Mutations at the interface of a nanobody and an NTF2 family protein

The target is a nuclear transport factor 2 (NTF2) family protein from Gammaproteobacteria.

Target sequence: MKSGMFEPTKEQQQEIYDWFAKYDELTKAFKFEAMADRGLFPMYVITDDSTGNGVTRTWSRNDFITSMKSAMENTPEDIEYNMTRTPYMINANVAIVLTEWRPQKDSDEGALKYADVLLKENGDWRFQTMIQGGWGDFL

Starting nanobody, numbered sequentially rather than by an antibody scheme: QVQLQESGGGLVQPGGSLRLSCAASGFIFNFPGARWYRQAPGEEREFVAFIDSSGSITNYADSVKGRFTISRDNGKNTLYLQMNSLKPEDTAVYFCVANGVQGFMSWGQGTQVTVSS

Predicted complex (target, then binder):
Amino acid sequence: MKSGMFEPTKEQQQEIYDWFAKYDELTKAFKFEAMADRGLFPMYVITDDSTGNGVTRTWSRNDFITSMKSAMENTPEDIEYNMTRTPYMINANVAIVLTEWRPQKDSDEGALKYADVLLKENGDWRFQTMIQGGWGDFL
Amino acid sequence: QVQLQESGGGLVQPGGSLRLSCAASGFIFNFPGARWYRQAPGEEREFVAFIDSSGSITNYADSVKGRFTISRDNGKNTLYLQMNSLKPEDTAVYFCVANGVQGFMSWGQGTQVTVSS
């Protein structure tokens, strides 16, 4: 008997990887408006604070752009980092993507994790929620 | 825009100590990690230390473990690096770094540390 669980094809998973590859090109080129075009607004931010309490907020498009500009202030062109992404597709139109981020390819020192919720809208994937710990004292 | 300003660098003899500070101002992009990086002449920038937003998780490069301590005072938006048992090999420009959304980093201008007799 067949279960009701969605099993993504290789092509469906590759669609997510390709989408992120294009997004990463935008980030390397500091294309903040184009990055924001890949989001749904209000965008949800899910995090925690230093007391261990969960925190949620919403970002407008302008909040997103301001945050990204601040996050990339004075970034050297030659800085090296590496990301490994693992998509968990709920179905063909909804995905959670875990990212492991490393400042150096061959080391776990300074590594962190974050996740994004993507929704498909009119055939295009969009960020709906960004999940990353430690923002709650500063939102 | 975020501004990160390092201070506390200088000339010190081998075996000595320095404490670096980094003050954050402007539009604060307040995210889970803060870091110190360093760059010696002719070398690539290298990771030195990481601290998470609460201060409960720290990581260090092997070359500085046991000698350097990263800390933060969130009430003052200030990051610190206590450097003990300094060696000539620690001579570098030290950069304060804030991790932002999705692992992006905002960088300070750097402060020079010179360890020489």

All structures and outcomes described here are a model's predictions, unverified by experiment.

The starting binder is the first template. Should it carry P32R in CDR1 and S106L in CDR3, its predicted affinity falls. Arginine trades proline's packing against target Q132, G133 and W135 for contact with F138. Leucine has no hydroxyl to replace serine's hydrogen bond to the target's S70 backbone, and backbone bonds to A71 and E73 also disappear. This fraying may explain the decline.

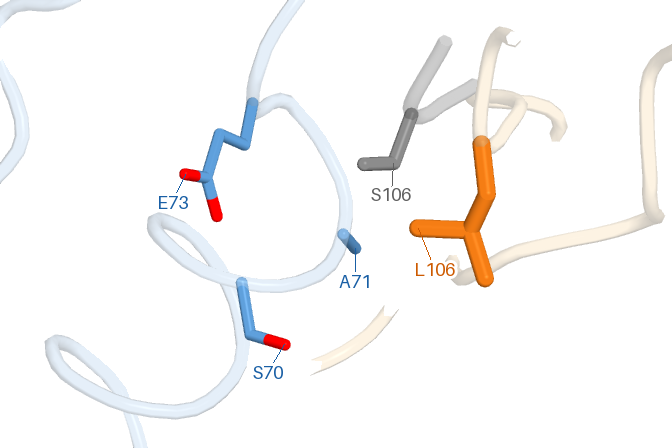
S106L beside target S70, A71 and E73, with the old side chain gray, the new one orange and target residues blue. The close-ups each come from a single predicted structure, whose polar contacts are dashed; only those that persist from model to model count as bonds in the text.

What F29P (CDR1), N59D (CDR2) and N99K (CDR3) do together is reduce predicted binding. Position 29 has no steady contact either way. Aspartate keeps the hydrogen bond to target G110 but stops packing against E109, a like charge. Lysine reaches target L112, while binder G100 and Q102 lose their backbone bonds to target Q132.

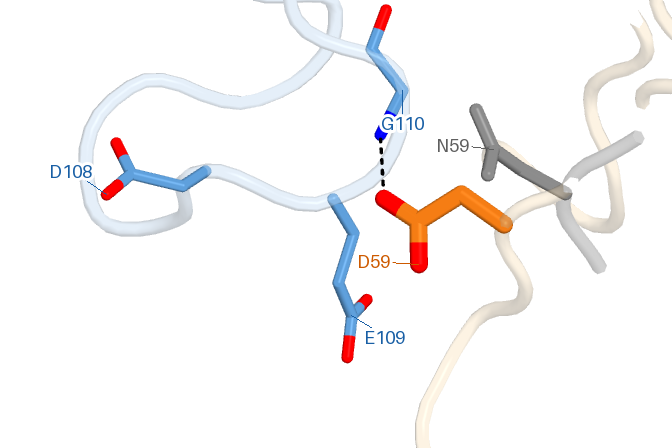
N59D with target D108, E109 and G110.

The next candidate is altered by R35L in CDR1 and F104V in CDR3. Its modelled grip stays about the same. Leucine gives up a hydrogen bond to target G110 but packs against W101 and P103. Of phenylalanine's target partners, T27, M68, A71 and M72, the smaller valine keeps only M72. The pose shifts, and new bonds to target S107 and W135 may compensate.

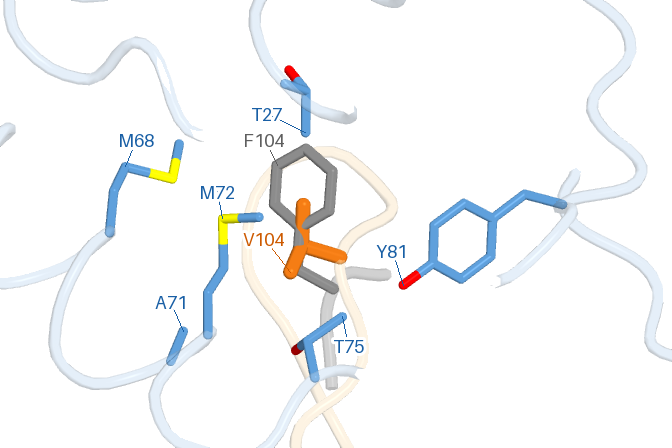
F104V among target T27, M68, A71, M72 and Y81.

The binder bearing F31Y (CDR1), S54Q (CDR2) and G100Y (CDR3) is predicted to stick about as well as the template. The ring at 31 moves from target W135 to F138, and position 54 still only grazes S50. Y100 keeps glycine's backbone bond to target Q132 and lies against helical S67, S70 and A71. There is apparently room for a ring here, though the combination brings no net gain.

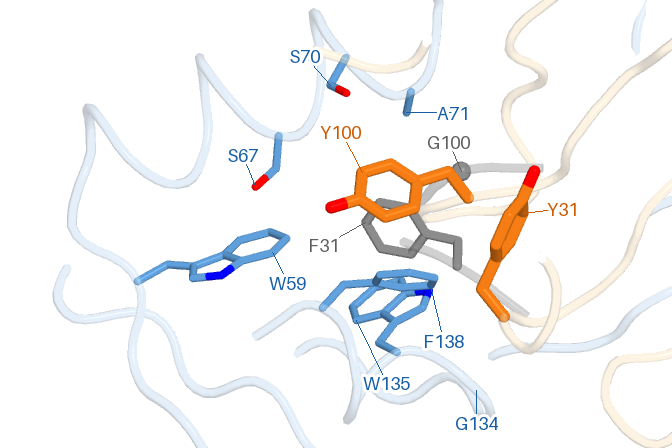
G100Y and F31Y with target S67, S70, A71, W135 and F138.

Following Q102R in CDR3, the modelled complex is less stable. Arginine forms a salt bridge with target D116 but loses glutamine's hydrogen bonds to Y23 and Y114. Further along, binder M105 and W107 lose backbone bonds to target A71, E73 and N74. In this setting, the charge pair seems not to repay those losses.

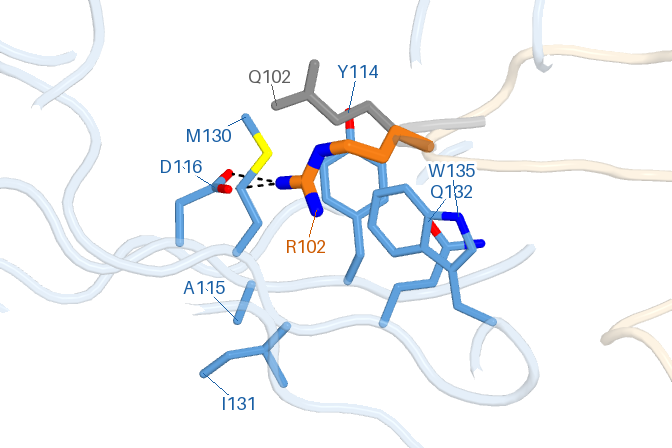
Q102R with target Y114, D116, M130 and W135.

Should the binder carry Q102F and M105Q, both in CDR3, its predicted affinity falls steeply. The model cannot place it reliably, so new contacts are unknown. Plausibly, phenylalanine fails a site that offers hydrogen bonds, while polar glutamine poorly replaces methionine against target I79 and W101.

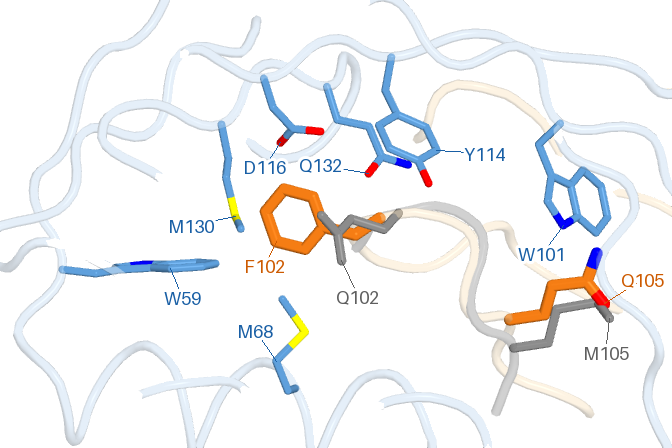
Q102F and M105Q with target W101, Y114, D116 and Q132.

What F31R and P32V in CDR1 do, together with F104L in CDR3, is reduce predicted binding. R31 leaves target W135 for a salt bridge with D48 and a hydrogen bond to D49, while V32 keeps none of proline's contacts. L104 touches target M72 and Y81 but releases T27, M68 and A71. The lost packing may outweigh the polar gains.

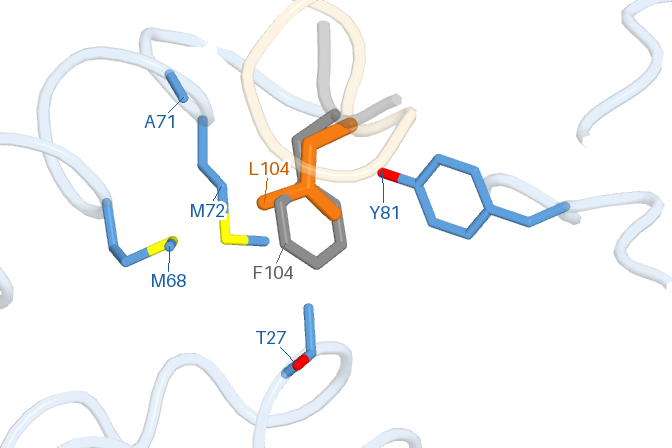
F104L among target T27, M68, A71, M72 and Y81.

The binder is next altered by N99W in CDR3. Its modelled grip loosens greatly. Asparagine only brushes target W101 and L112, whereas tryptophan packs against both and Y114. Yet binder G100 and Q102 lose their backbone bonds to target Q132, as they do in the N99K candidate. A large residue here probably pushes the loop off that strand.

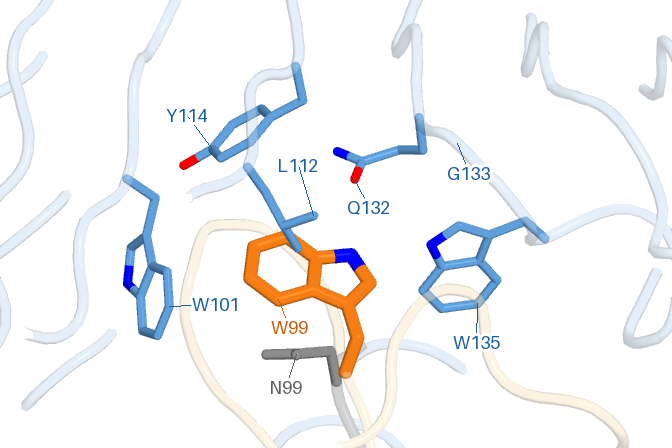
N99W with target W101, L112, Y114 and Q132.

The binder bearing P32E (CDR1), G100T and G103V (both CDR3) is expected to stick less well than the template. Valine adds nonpolar contact with target Y81, M83, W101 and Y114. However, E32 retains only G133 of proline's partners, and T100 exchanges the bond to target Q132 for bonds to A71 and W135. Binder Q102, M105 and S106 each lose a hydrogen bond too, so the cause cannot be pinned on one mutation.

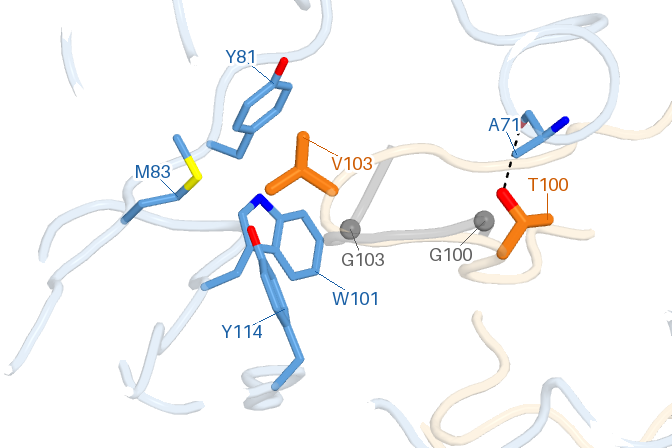
G103V and G100T with target A71, Y81, M83, W101 and Y114.

Following I28N in CDR1, the modelled complex is more stable. Isoleucine has no steady contact, and asparagine merely skims target D137 and F138. A polar group may suit this fringe, but the contacts do not explain the gain. This candidate becomes the template.

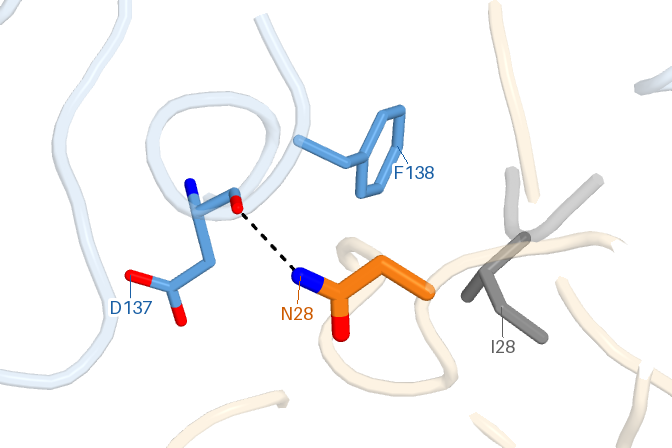
I28N near target D137 and F138, with the old binder laid onto the new pose.

Should this template carry N30S in CDR1 and G103A in CDR3, its predicted affinity holds roughly steady. Serine touches target D137 as asparagine does. Alanine's methyl group meets target W101, a small addition perhaps offset as binder Q102 loses its bond to Y114 and its packing against M130. The template is unchanged.

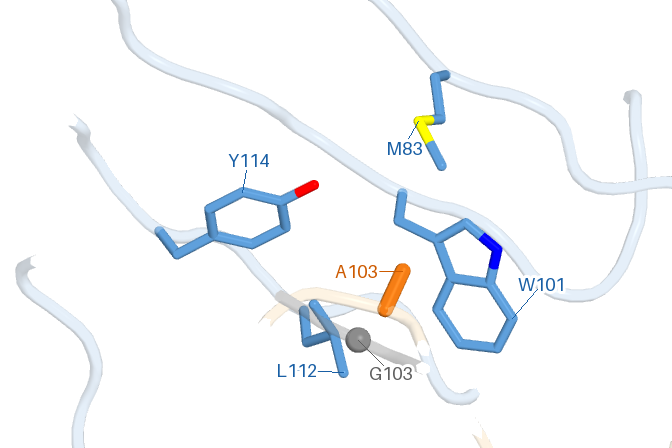
G103A with target M83, W101, L112 and Y114.

What P32R (CDR1), Q102R and G103I (both CDR3) do together is boost predicted binding. The pose shifts. R32 keeps only target F138 of proline's contacts, while binder N28 gains a hydrogen bond to D137. R102 gives up target Y23 but forms a salt bridge with D116 and bonds to the A115 backbone. Isoleucine packs against target Y81, M83 and W101, a hydrophobic patch that glycine leaves largely uncovered. Both arginines appear in earlier, poorer candidates, which suggests that their value depends on their neighbors. All three mutations enter the template.

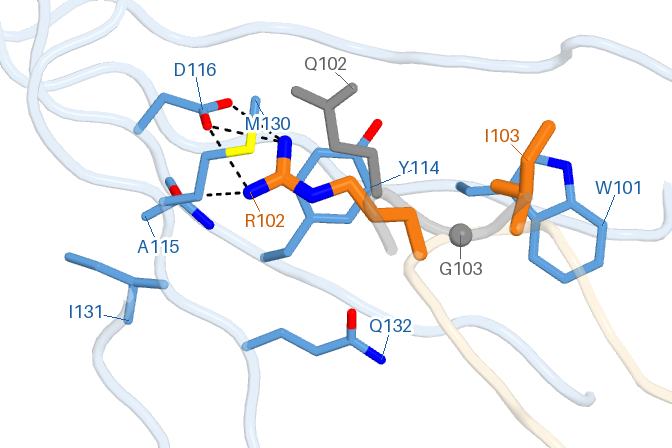
Q102R and G103I with target W101, Y114, A115, D116 and M130.

The template is then altered by V101G and F104L in CDR3. Its predicted grip loosens greatly, and no trustworthy pose emerges. Glycine removes a side chain lying against target M68, A71 and W135 and makes the loop more flexible, while leucine replaces the ring against T27, A71, M72 and T75. Thinning both hydrophobic contacts probably leaves the loop poorly seated.

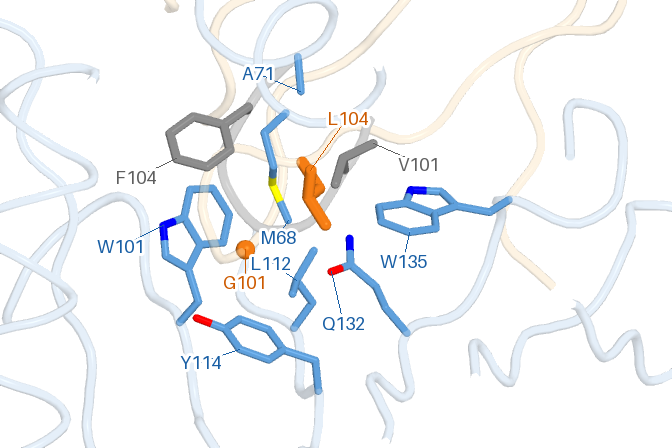
F104L and V101G with target M68, A71 and W135.

The binder bearing R32E in CDR1 and R102E in CDR3 is predicted to stick far less well than the template. E32 leaves target F138 and lies near D48. E102 still packs against target Y114 and M130, but faces D116 with a like charge where there was a salt bridge. Repulsion at one or both sites is the likely cause.

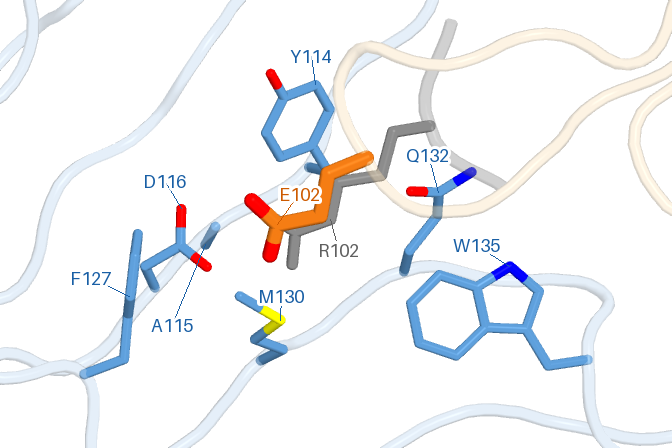
R102E with target Y114, D116, M130 and Q132.

Following V101L and M105F in CDR3, the modelled complex is more stable. Leucine meets the same target residues as valine, M68, A71 and W135, and its extra carbon may fill the space more snugly. Phenylalanine keeps methionine's contact with target W101 and adds L112. Their separate contributions are unknown, and both join the template.

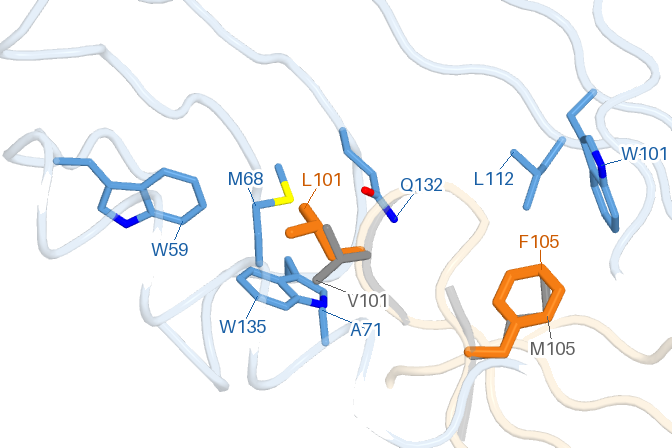
V101L and M105F with target M68, A71, W101, L112 and W135.

Should the binder carry R102Q, restoring the original CDR3 residue, its predicted affinity falls. Glutamine keeps target Y114 and the backbone bond to Q132 but loses M130 and the salt bridge with D116. Nor does it recover its original bond to target Y23. The preference at 102 has thus reversed, perhaps because the remodelled loop sits differently.

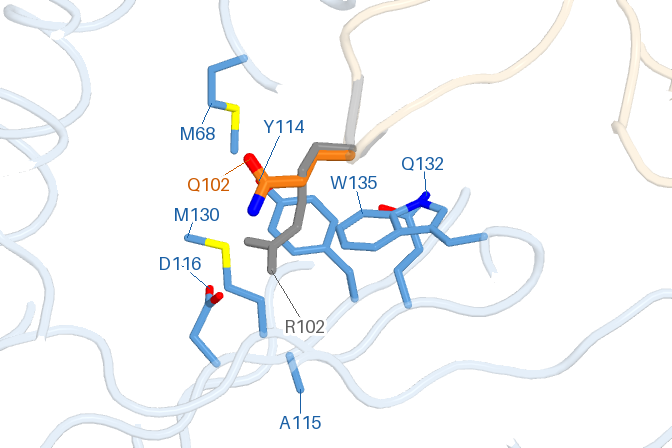
R102Q with target Y114, D116, M130 and Q132.

What G100R and I103L in CDR3 do is sharply reduce predicted binding. Leucine keeps isoleucine's target partners and adds L112 and Y114. Arginine bonds to target S70 and W135 and packs against A71, but the backbone bond to Q132 is lost. That loss may matter more than bulk, since the Y100 candidate keeps the bond and holds steady, although leucine's different shape could also contribute.

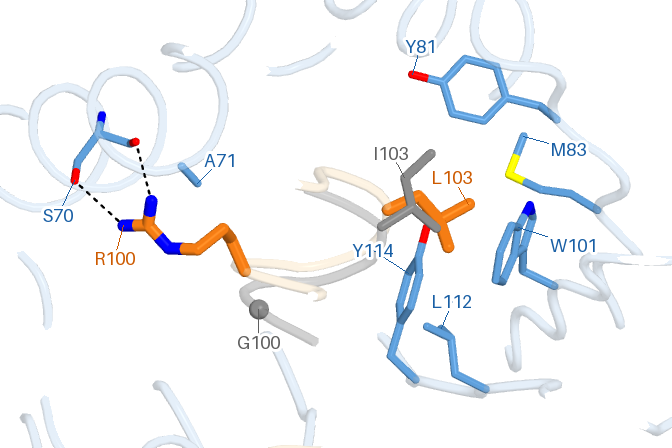
I103L and G100R with target S70, A71, Y81, M83 and W101.

The best design carries I28N, P32R, V101L, Q102R, G103I and M105F. It has a confidently modelled interface and is predicted to bind far better than the starting nanobody.

Final sequence: QVQLQESGGGLVQPGGSLRLSCAASGFNFNFRGARWYRQAPGEEREFVAFIDSSGSITNYADSVKGRFTISRDNGKNTLYLQMNSLKPEDTAVYFCVANGLRIFFSWGQGTQVTVSS

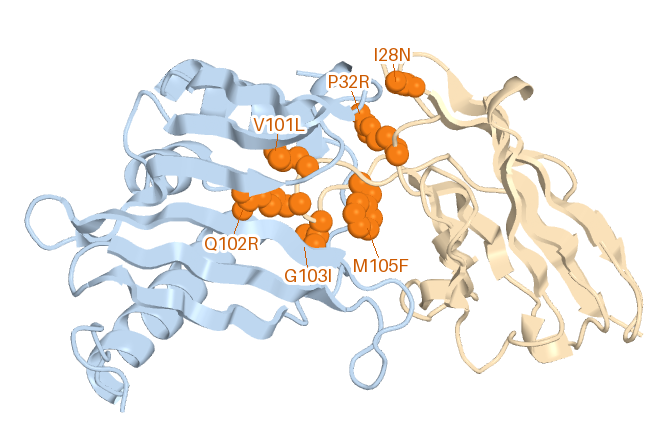
The final complex, with the target pale blue, the binder pale orange and side chains that differ from the start shown as orange spheres.

For this target, the predictions favor an interface carried by binder positions 100 to 105 of CDR3, mostly through hydrophobic side chains. These are leucine at 101 against target M68, A71 and W135, isoleucine at 103 against Y81, M83 and W101, and phenylalanine at 105 against W101 and L112. Phenylalanine at 104 covers the target's helices around T27, A71 and M72, although one candidate tolerates valine. Position 102 calls for a hydrogen bond donor: glutamine in the starting loop, and arginine, paired with target D116, in the remodelled one. At the CDR1 edge, the model favors asparagine at 28 near target D137 and accepts arginine at 32 against F138.

The predictions also favor keeping the backbone bonds from binder 100 and 102 to target Q132, with a small residue at 99 and glycine as the safe choice at 100. They argue against bulk at 99, glutamate at 32 and 102 near the target's aspartates, and stripping hydrophobic surface from 101 and 104 together. Added contacts appear to help most when the loop's backbone stays in place.